Fitting a nanobody to a helical patch on a sulfurtransferase

A surface that mixes oily and charged groups poses an awkward chemical problem. A binder has to cover the nonpolar side chains without cutting off charges or backbone groups from water, unless it can offer them a new partner. Our target is the thiosulfate sulfurtransferase/rhodanese-like domain-containing protein 1 (isoform X1) of Galeopterus variegatus, and the binder is a nanobody. Every structure here is predicted, and every verdict on binding is computed from those structures rather than measured.

The target sequence: MAAVPPVPLPLKALVPPPSAPTVSLPELRSLLASGRARLFDVRSREEAAAGTIPGALNIPVSELESALQMEPAAFKALYSAEKPEPEDENLVFFCQMGKRGFQATQLAQGLGYTGARNYTGAYREWFEKEG

The starting nanobody: QVQLQESGGGLVQAGGSLRLSCAKSGRIDNIALDGWFRQAPGKEREFVAAIIYREDMLNYADSVKGRFTILRDKGMNTAYLQMNSLEPEDTAVYYCAAIIMNSNSPTFYVFWGQGTQVTVSS

In silico complex, binder last:
């Protein structure tokens, strides 16, 4: 009987990667004023129906991966909006408190949407300061 | 497996009407959308009309609003596209599709029909 030696973990696996690229509230205001960003509310449908950031498209984080992988015509049919293209800049994801927005940003970047960013202040900050 | 079969395509004069049918085989427990799409030669497939079930909403492409109507027969698992006031630019292969939610995970599956040709002559 021989013990299996431990396999050293790669340094990358021991330290999570840096947080997804972010957007602050002042930058978000500027992007909305210029029309240069697309906002994605990744909260539940019920949360978004109770109020969201103006112009945001609601895609609950639970369905985001499937949504970004579907054919553009099917996306448009389901969400009444154009599917974002992988090269699009300033694809801003947010949720209520920040966690789902971070998850959504990482997911989108993993699918090749390198312009995906997380609004870390989330809907809580937006509602407090803008609502 | 869900299979979709379109019928009702054909040749029609401008200003005429056609009704397309989409029969789905099998039981559909978690349907998110029934839809019609079209692809003209040299163009990408485009959305035409859909029933979005969880939002209880009908959705139409701007180019067909007021002329096309999507309908569903709940008892027969069949969706229809009523096309009125047809124009030559409506000429395309028309596809029905269903988007099904996986009951075990939050995953969508899109099933496409084989397509039916609609040709609108001047």
């Amino acid at each position: 009987m021989a013990a299996v030696p431990p396999v050293p973990l790669p340094l990358k696996a021991l330290v999570p990667p840096p947080s997804a690229p972010t957007v602050s509230l002042p930058e978000l205001r500027s992007l909305l004023a210029s029309g240069r960003a697309r906002l994605f509310d990744v909260r539940s449908r019920e949360e978004a129906a109770a109020g969201t950031i103006p112009g945001a498209l609601n895609i609950p984080v639970s369905e985001l991966e499937s949504a970004l992988q579907m054919e553009p015509a099917a996306f448009k049919a389901l969400y009444s909006a154009e599917k974002p293209e992988p090269e699009d800049e300033n694809l801003v994801f947010f949720c209520q408190m920040g966690k789902r927005g971070f998850q959504a940003t990482q997911l989108a970047q993993g699918l090749g949407y390198t312009g995906a960013r997380n609004y870390t202040g989330a809907y809580r900050e937006w509602f407090e300061k803008e609502g | 497996q869900v299979q979709l079969q379109e019928s009702g395509g054909g040749l029609v004069q401008a200003g005429g009407s056609l009704r397309l049918s989409c029969a789905k085989s099998g039981r559909i427990d978690n349907i998110a959308l029934d839809g019609w799409f079209r692809q003209a030669p040299g163009k990408e497939r485009e959305f035409v009309a859909a029933i979005i079930y969880r939002e209880d909403m009908l959705n139409y492409a701007d180019s067909v609003k007021g002329r096309f109507t999507i309908l569903r027969d709940k008892g027969m698992n069949t969706a229809y596209l009523q096309m009125n006031s047809l124009e030559p630019e409506d000429t395309a292969v028309y596809y029905c599709a269903a988007i099904i939610m996986n009951s075990n995970s939050p995953t969508f599956y899109v099933f496409w029909g084989q397509g039916t040709q609609v040709t609108v002559s001047s």

Numbering runs sequentially along each chain, not by an antibody scheme. The site is mostly helical, with the target's A73, A74, A77 and L78 offering nonpolar surface and its R45, E63 and E71 carrying charge. The nanobody meets it with all three CDR loops and part of its framework. All edits are to the nanobody, and each round is built on the running best.

Round 1. Is binding impaired by P106D, T107I and F108Y? Result: Yes, it is predicted to be severely impaired. In the starting CDR3, P106 rests on the target's S62 and T107 grazes its S66. F108 packs against target E63, S66, M70 and L78, and its backbone hydrogen-bonds to S66. The variant has no reliable pose, so its contacts are unknown. Tyrosine's hydroxyl may fit poorly among those neighbors, or the loop may miss the stiffness of proline.

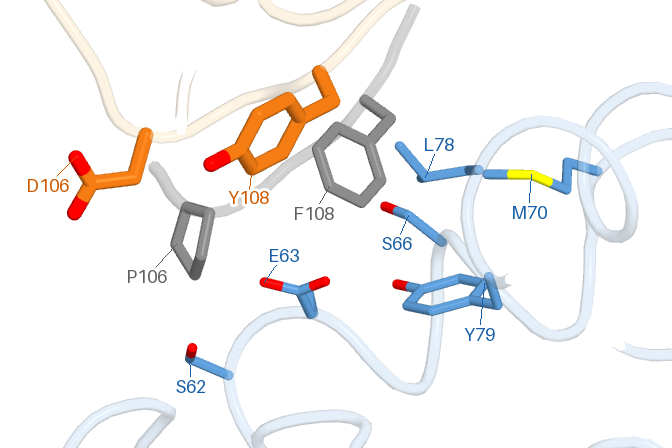
F108Y and P106D overlaid on the earlier pose near target S62, E63, S66, M70 and L78, with old side chains gray, new ones orange and target residues blue. Each close-up shows one of several predicted models, with close polar atoms joined by dashes; only those that persist from model to model count as bonds in the text.

Round 2. What do I99D and F108L do to affinity for the target? Result: They sharply lower the predicted affinity. Both original CDR3 side chains touch the target's L78, and the variant cannot be placed with confidence. Aspartate brings a charge to a greasy spot, while leucine lacks phenylalanine's broad face. Either could be responsible.

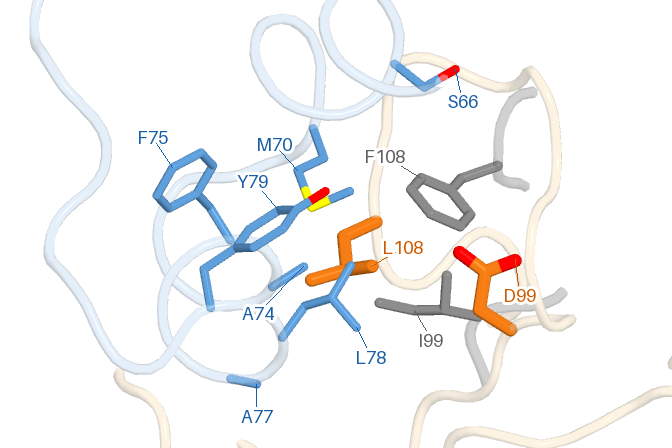
F108L and I99D overlaid on the earlier pose, with target M70, A74, A77 and L78.

Round 3. Consider A50S with E55D. Does the pair raise, lower or preserve binding? Result: It lowers modelled binding by a wide margin. In CDR2, A50 only brushes the target's A77, while E55 forms a salt bridge with target R45. Serine adds a hydroxyl near nonpolar surface and aspartate shortens the acid's reach. With no dependable pose, the contacts do not explain why such modest edits cost so much.

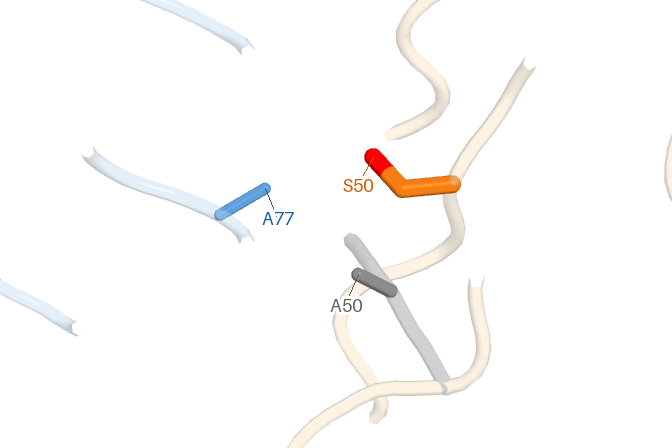
A50S beside target A77.

Round 4. Is the variant with E55W and T107V an improvement or a regression over the running best? Result: A large predicted regression. Tryptophan replaces the salt-bridge partner of target R45 with a bulky, rigid ring, and valine removes a hydroxyl near target S66. No convincing complex emerges, so we cannot tell whether bulk, lost charge or the CDR3 edit matters most.

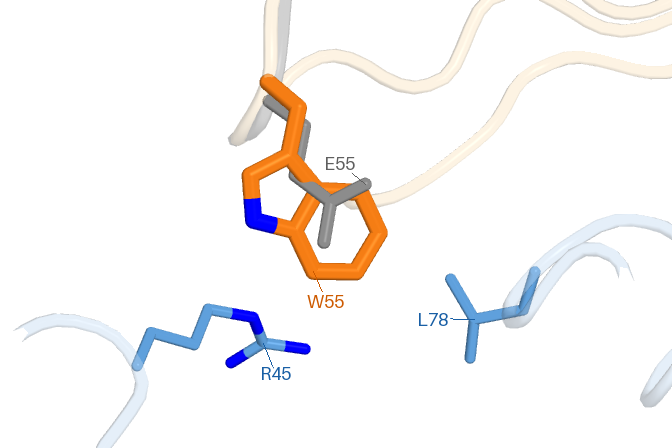
E55W with target R45 and L78.

Round 5. Is binding gained or reduced with I52D, R54K and I99R? Result: Greatly reduced, in the prediction. Both isoleucines pack against the target's L78, and R54 forms a salt bridge with its E63. The variant's placement is uncertain. A plausible cause is the pair of new charges beside a leucine, where they would shed water and get little back.

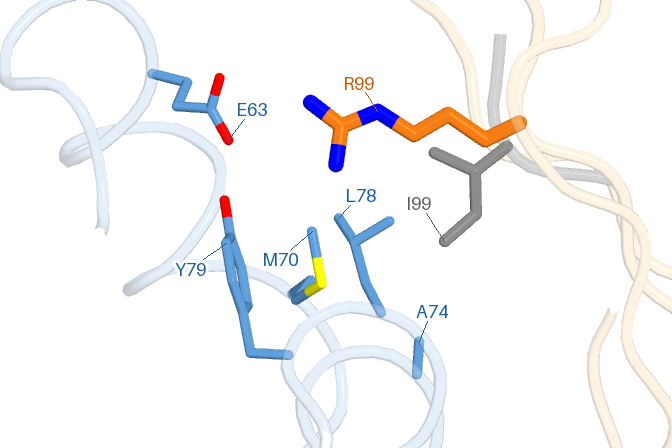
I99R overlaid on the earlier pose, among target E63, M70, A74 and L78.

Round 6. Is binding impaired by T107S and F108V? Result: Yes, heavily, according to the model. Serine trims a residue that hardly reaches target S66. Valine is the bigger change, probably too short to span target E63, M70 and L78 as the ring does, though there is no trustworthy pose to confirm it. The starting design remains the running best.

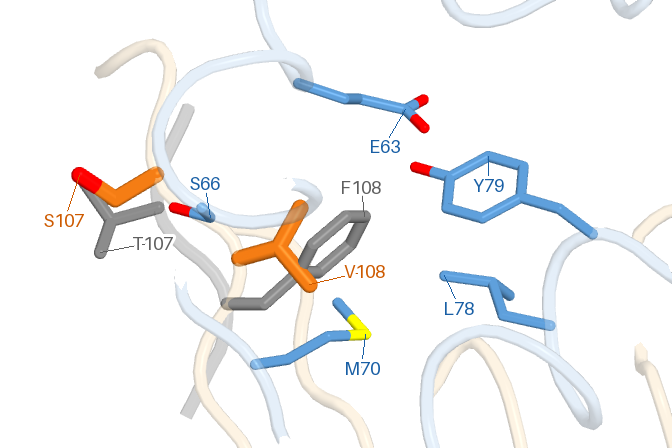
F108V and T107S with target E63, S66, M70 and L78.

Round 7. What do M101W and T107K do to affinity for the target? Result: They raise the predicted affinity substantially. M101 has no steady contact, whereas W101 packs against the target's E63. K107, like the threonine, only skims target S66. Nearby, F108 picks up target A67 and P106 eases off target S62. The tryptophan's broad ring probably adds useful contact area, but lysine may also help through its attraction to nearby acids. Both edits are carried forward.

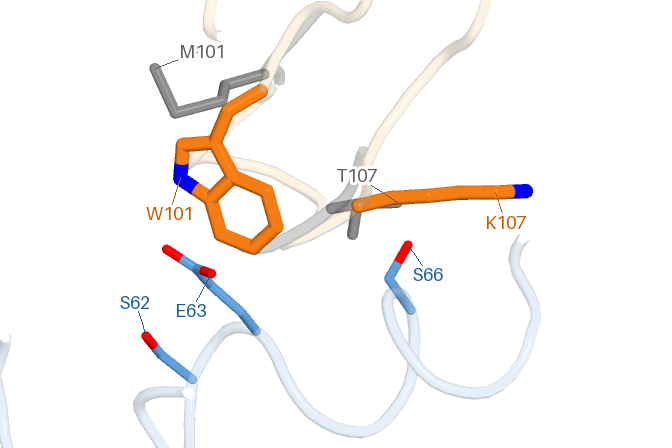
M101W and T107K with target S62, E63 and S66.

Round 8. Consider A50F with W101L. Does the pair raise, lower or preserve binding? Result: It lowers predicted binding steeply. Leucine takes away the ring lying on target E63, and phenylalanine puts a large group where alanine just reaches target A77. The model finds no secure pose. Lost packing and crowding are both reasonable suspects.

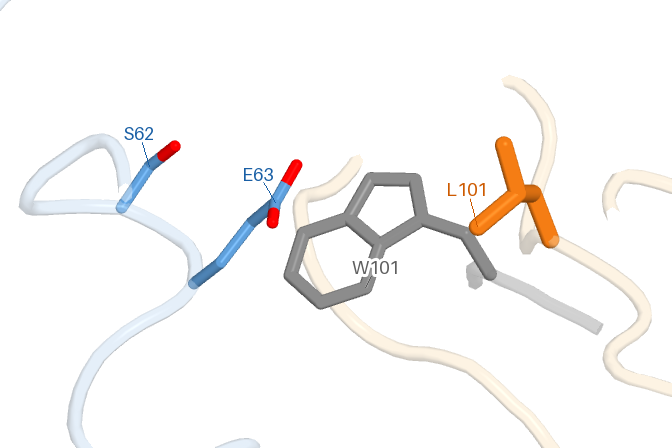
W101L overlaid on the earlier pose, beside target S62 and E63.

Round 9. Is the variant with R54H and W101R an improvement or a regression? Result: A major computed regression. R54 and W101 both contact the target's E63, and R54 also lies against its R45. Arginine at 101 could in principle pair with the glutamate, yet no reliable complex forms in the model. A flexible charge may be a poor substitute for the flat ring, though histidine's share is unknown.

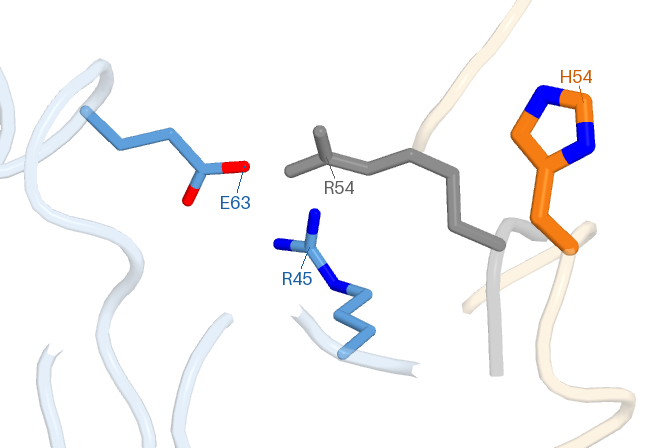
R54H overlaid on the earlier pose, with target R45 and E63.

Round 10. Is binding gained or reduced with R54A and K107E? Result: It is expected to be much reduced. Alanine cannot form R54's salt bridge with target E63 and offers little to pack on target R45. Glutamate reverses a charge near target S66. The pose becomes uncertain, perhaps through lost packing or a more negative surface facing an acidic part of the site.

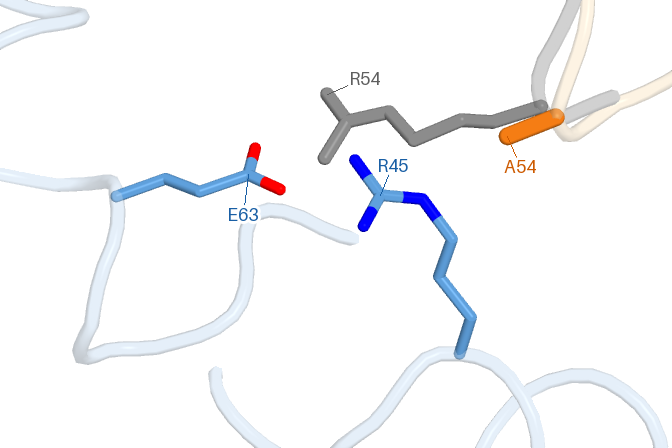
R54A overlaid on the earlier pose, with target R45 and E63.

Round 11. Is binding impaired by P106I and F108I? Result: Yes, the predicted loss is large. P106 now only grazes target S62 and S66, while F108 covers target E63, S66, A67, M70 and L78. Both replacements are nonpolar, yet the variant has no credible pose. Side-chain shape or loop conformation seems to matter beyond simple greasiness.

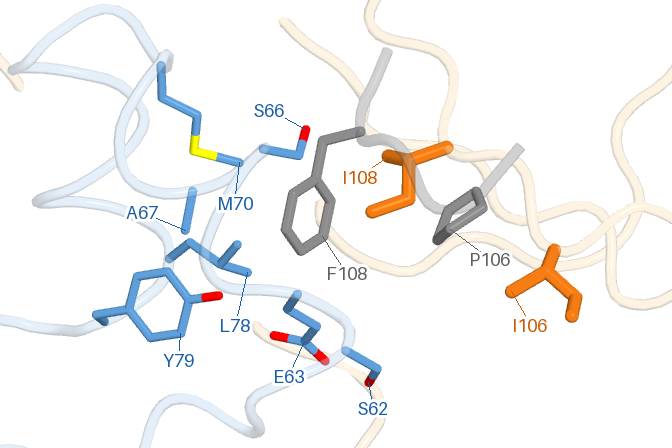
F108I and P106I overlaid on the earlier pose, with target S62, S66, A67, M70 and L78.

Round 12. What do R54W, K107V and F108W do to affinity for the target? Result: They lower modelled affinity drastically. Large rings replace the arginine beside target R45 and the phenylalanine on target M70 and L78, and valine removes the charge near target S66. The variant cannot be positioned reliably. Tryptophan may be too big at 108, but either companion edit could also be at fault.

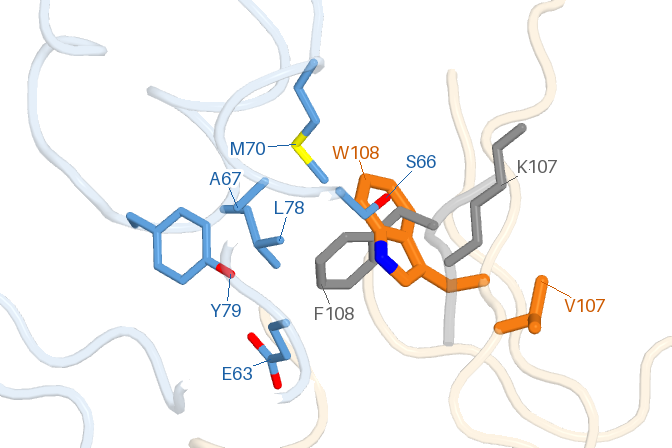
F108W and K107V overlaid on the earlier pose, with target E63, S66, M70 and L78.

Round 13. Consider I28L, E55R and N102D. Do they raise, lower or preserve binding? Result: They raise predicted binding. Position 55 gives up its salt bridge with target R45, and the new arginine hydrogen-bonds to the backbone of target N58. Positions 28 in CDR1 and 102 in CDR3 make no steady contact before or after. Arginine's reach to a backbone partner is the visible candidate, though indirect effects are possible. The old salt bridge is evidently dispensable, so its loss alone is unlikely to explain rounds 3 and 4. All three edits join the running best.

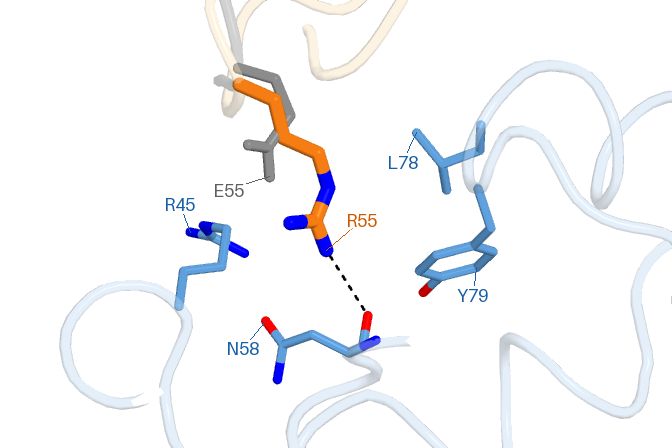
E55R with target R45, N58, L78 and Y79.

Round 14. Is the variant with N59D, P106A and F108R an improvement or a regression? Result: A severe regression in predicted binding. N59, in CDR2, hydrogen-bonds to target S80 and to the backbone of target K76 and A77. Aspartate lacks the amide's ability to donate such bonds, and arginine at 108 brings charge to target M70 and L78. Alanine replaces a proline that barely meets target S62. Without a dependable pose, these effects cannot be separated.

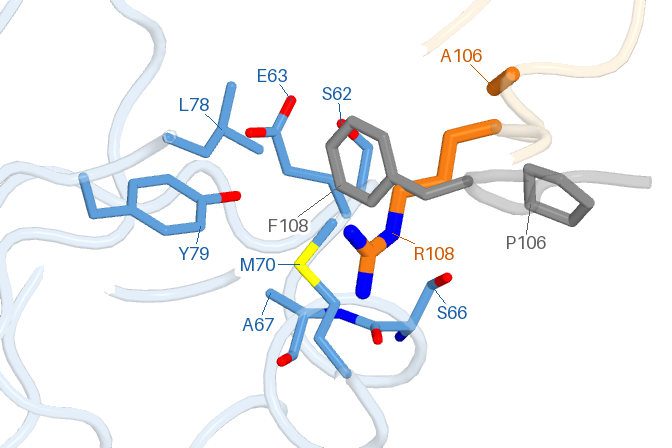
F108R and P106A overlaid on the earlier pose, with target S62, E63, M70 and L78.

Round 15. Is binding gained or reduced with R54K, N59Y and P106A? Result: Reduced, in the model. K54 loses the salt bridge to target E63 but stays close to the like charge of target R45. Y59 packs on target K76 and S80 without asparagine's hydrogen bonds, and A106 remains marginal. R55 shifts from target N58 to L78, Y79 and S80, while F108 leaves target A67. The lost polar bonds probably account for the drop. This variant does keep a pose, which suggests that P106A and R54K are not enough alone to explain the earlier collapses.

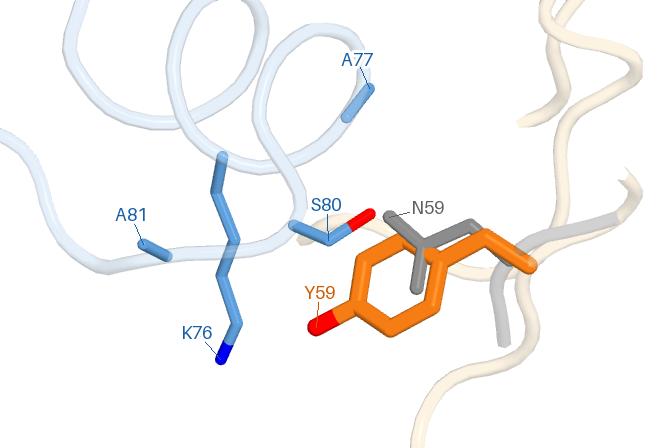
N59Y with target K76, A77, S80 and A81.

Round 16. Is binding impaired by I52V and R54I? Result: Not at all; it is predicted to be enhanced. V52 keeps the contact with target L78. I54 gives up the salt bridge to target E63, but it packs on target R45 and L78 and hydrogen-bonds to R45 through its backbone. R55 moves from target N58 to pack on Y79 and bond to S80 and the L78 backbone, while F108 loses some packing on target S66 and A67. Removing the repulsion from target R45 while adding nonpolar contact may be what pays, since neither half seems assured with the other substitutions tried at 54. Both edits are kept, and neither is tested alone.

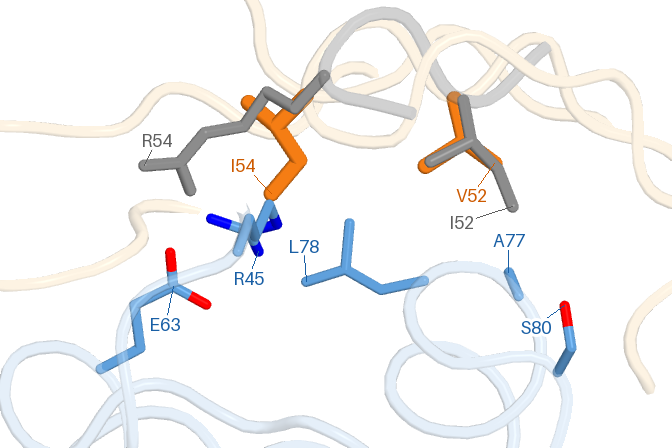
R54I and I52V with target R45, E63, A77, L78 and S80.

Round 17. What do V52I, I54F and R55Y do to affinity for the target? Result: They leave predicted affinity about unchanged. I52 still touches target L78. F54 packs on target R45 but loses the backbone bond and the L78 contact. Y55 trades arginine's bonds for one to the target's N58 backbone and packs on target R45, N58 and Y79. W101 gains target S62 and F108 regains target S66 and A67, but I99 leaves target M70 and the nanobody's own R45 loses its salt bridge to target E71. Gains and losses appear to cancel, and the running best stays.

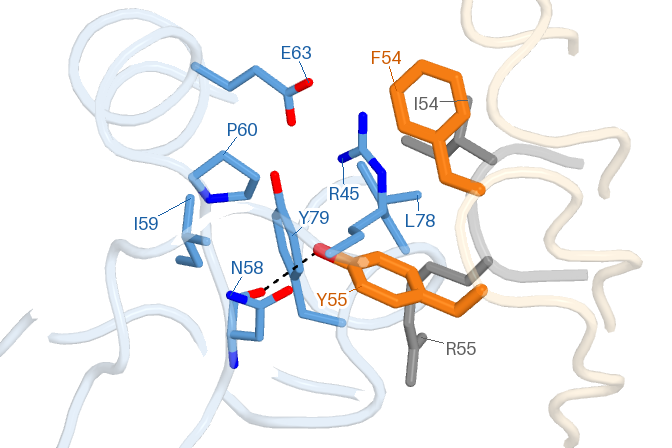
R55Y and I54F with target R45, N58, E63, L78 and Y79.

The best design overall is the one from round 16, carrying I28L, I52V, R54I, E55R, M101W, N102D and T107K. Its interface is modelled with confidence, and it is predicted to bind far better than the start.

The final sequence: QVQLQESGGGLVQAGGSLRLSCAKSGRLDNIALDGWFRQAPGKEREFVAAIVYIRDMLNYADSVKGRFTILRDKGMNTAYLQMNSLEPEDTAVYYCAAIIWDSNSPKFYVFWGQGTQVTVSS

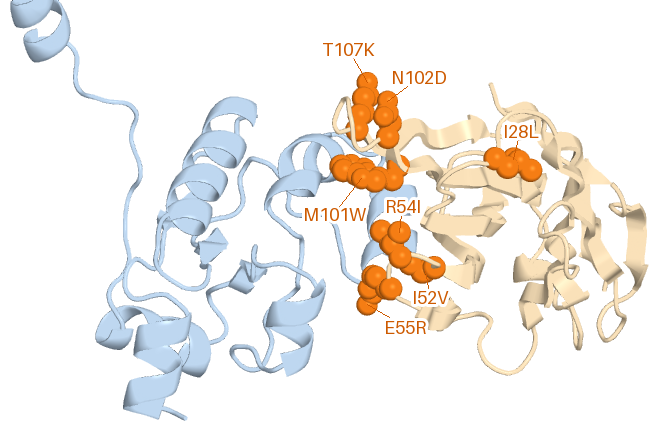
The final complex, with the target pale blue, the nanobody pale orange and side chains that differ from the start as orange spheres.

What does this target want? The predictions favor nonpolar cover for its M70 and L78, supplied by the nanobody's L33, V52, I54, I99 and F108. Framework F37 and F47 cover the surface around target A73 and A77, and framework R45 pairs with target E71, though these framework positions were never edited. Phenylalanine looks safest at 108: every variant replacing it fares far worse, albeit always with other edits present.

Around that core, the predictions favor a broad ring at 101 against target E63, alongside lysine at 107. They favor isoleucine at 54, an amide at 59 to bond with the target's backbone, and a long hydrogen-bond donor at 55. Arginine serves there, and tyrosine performs comparably when paired with I52 and F54. The things to avoid appear to be charges at 52, 99 or 108, enlarging A50, and giving up the hydrogen bonds of N59. A salt bridge, by contrast, can be worth trading, particularly when its charge also sits beside a like one.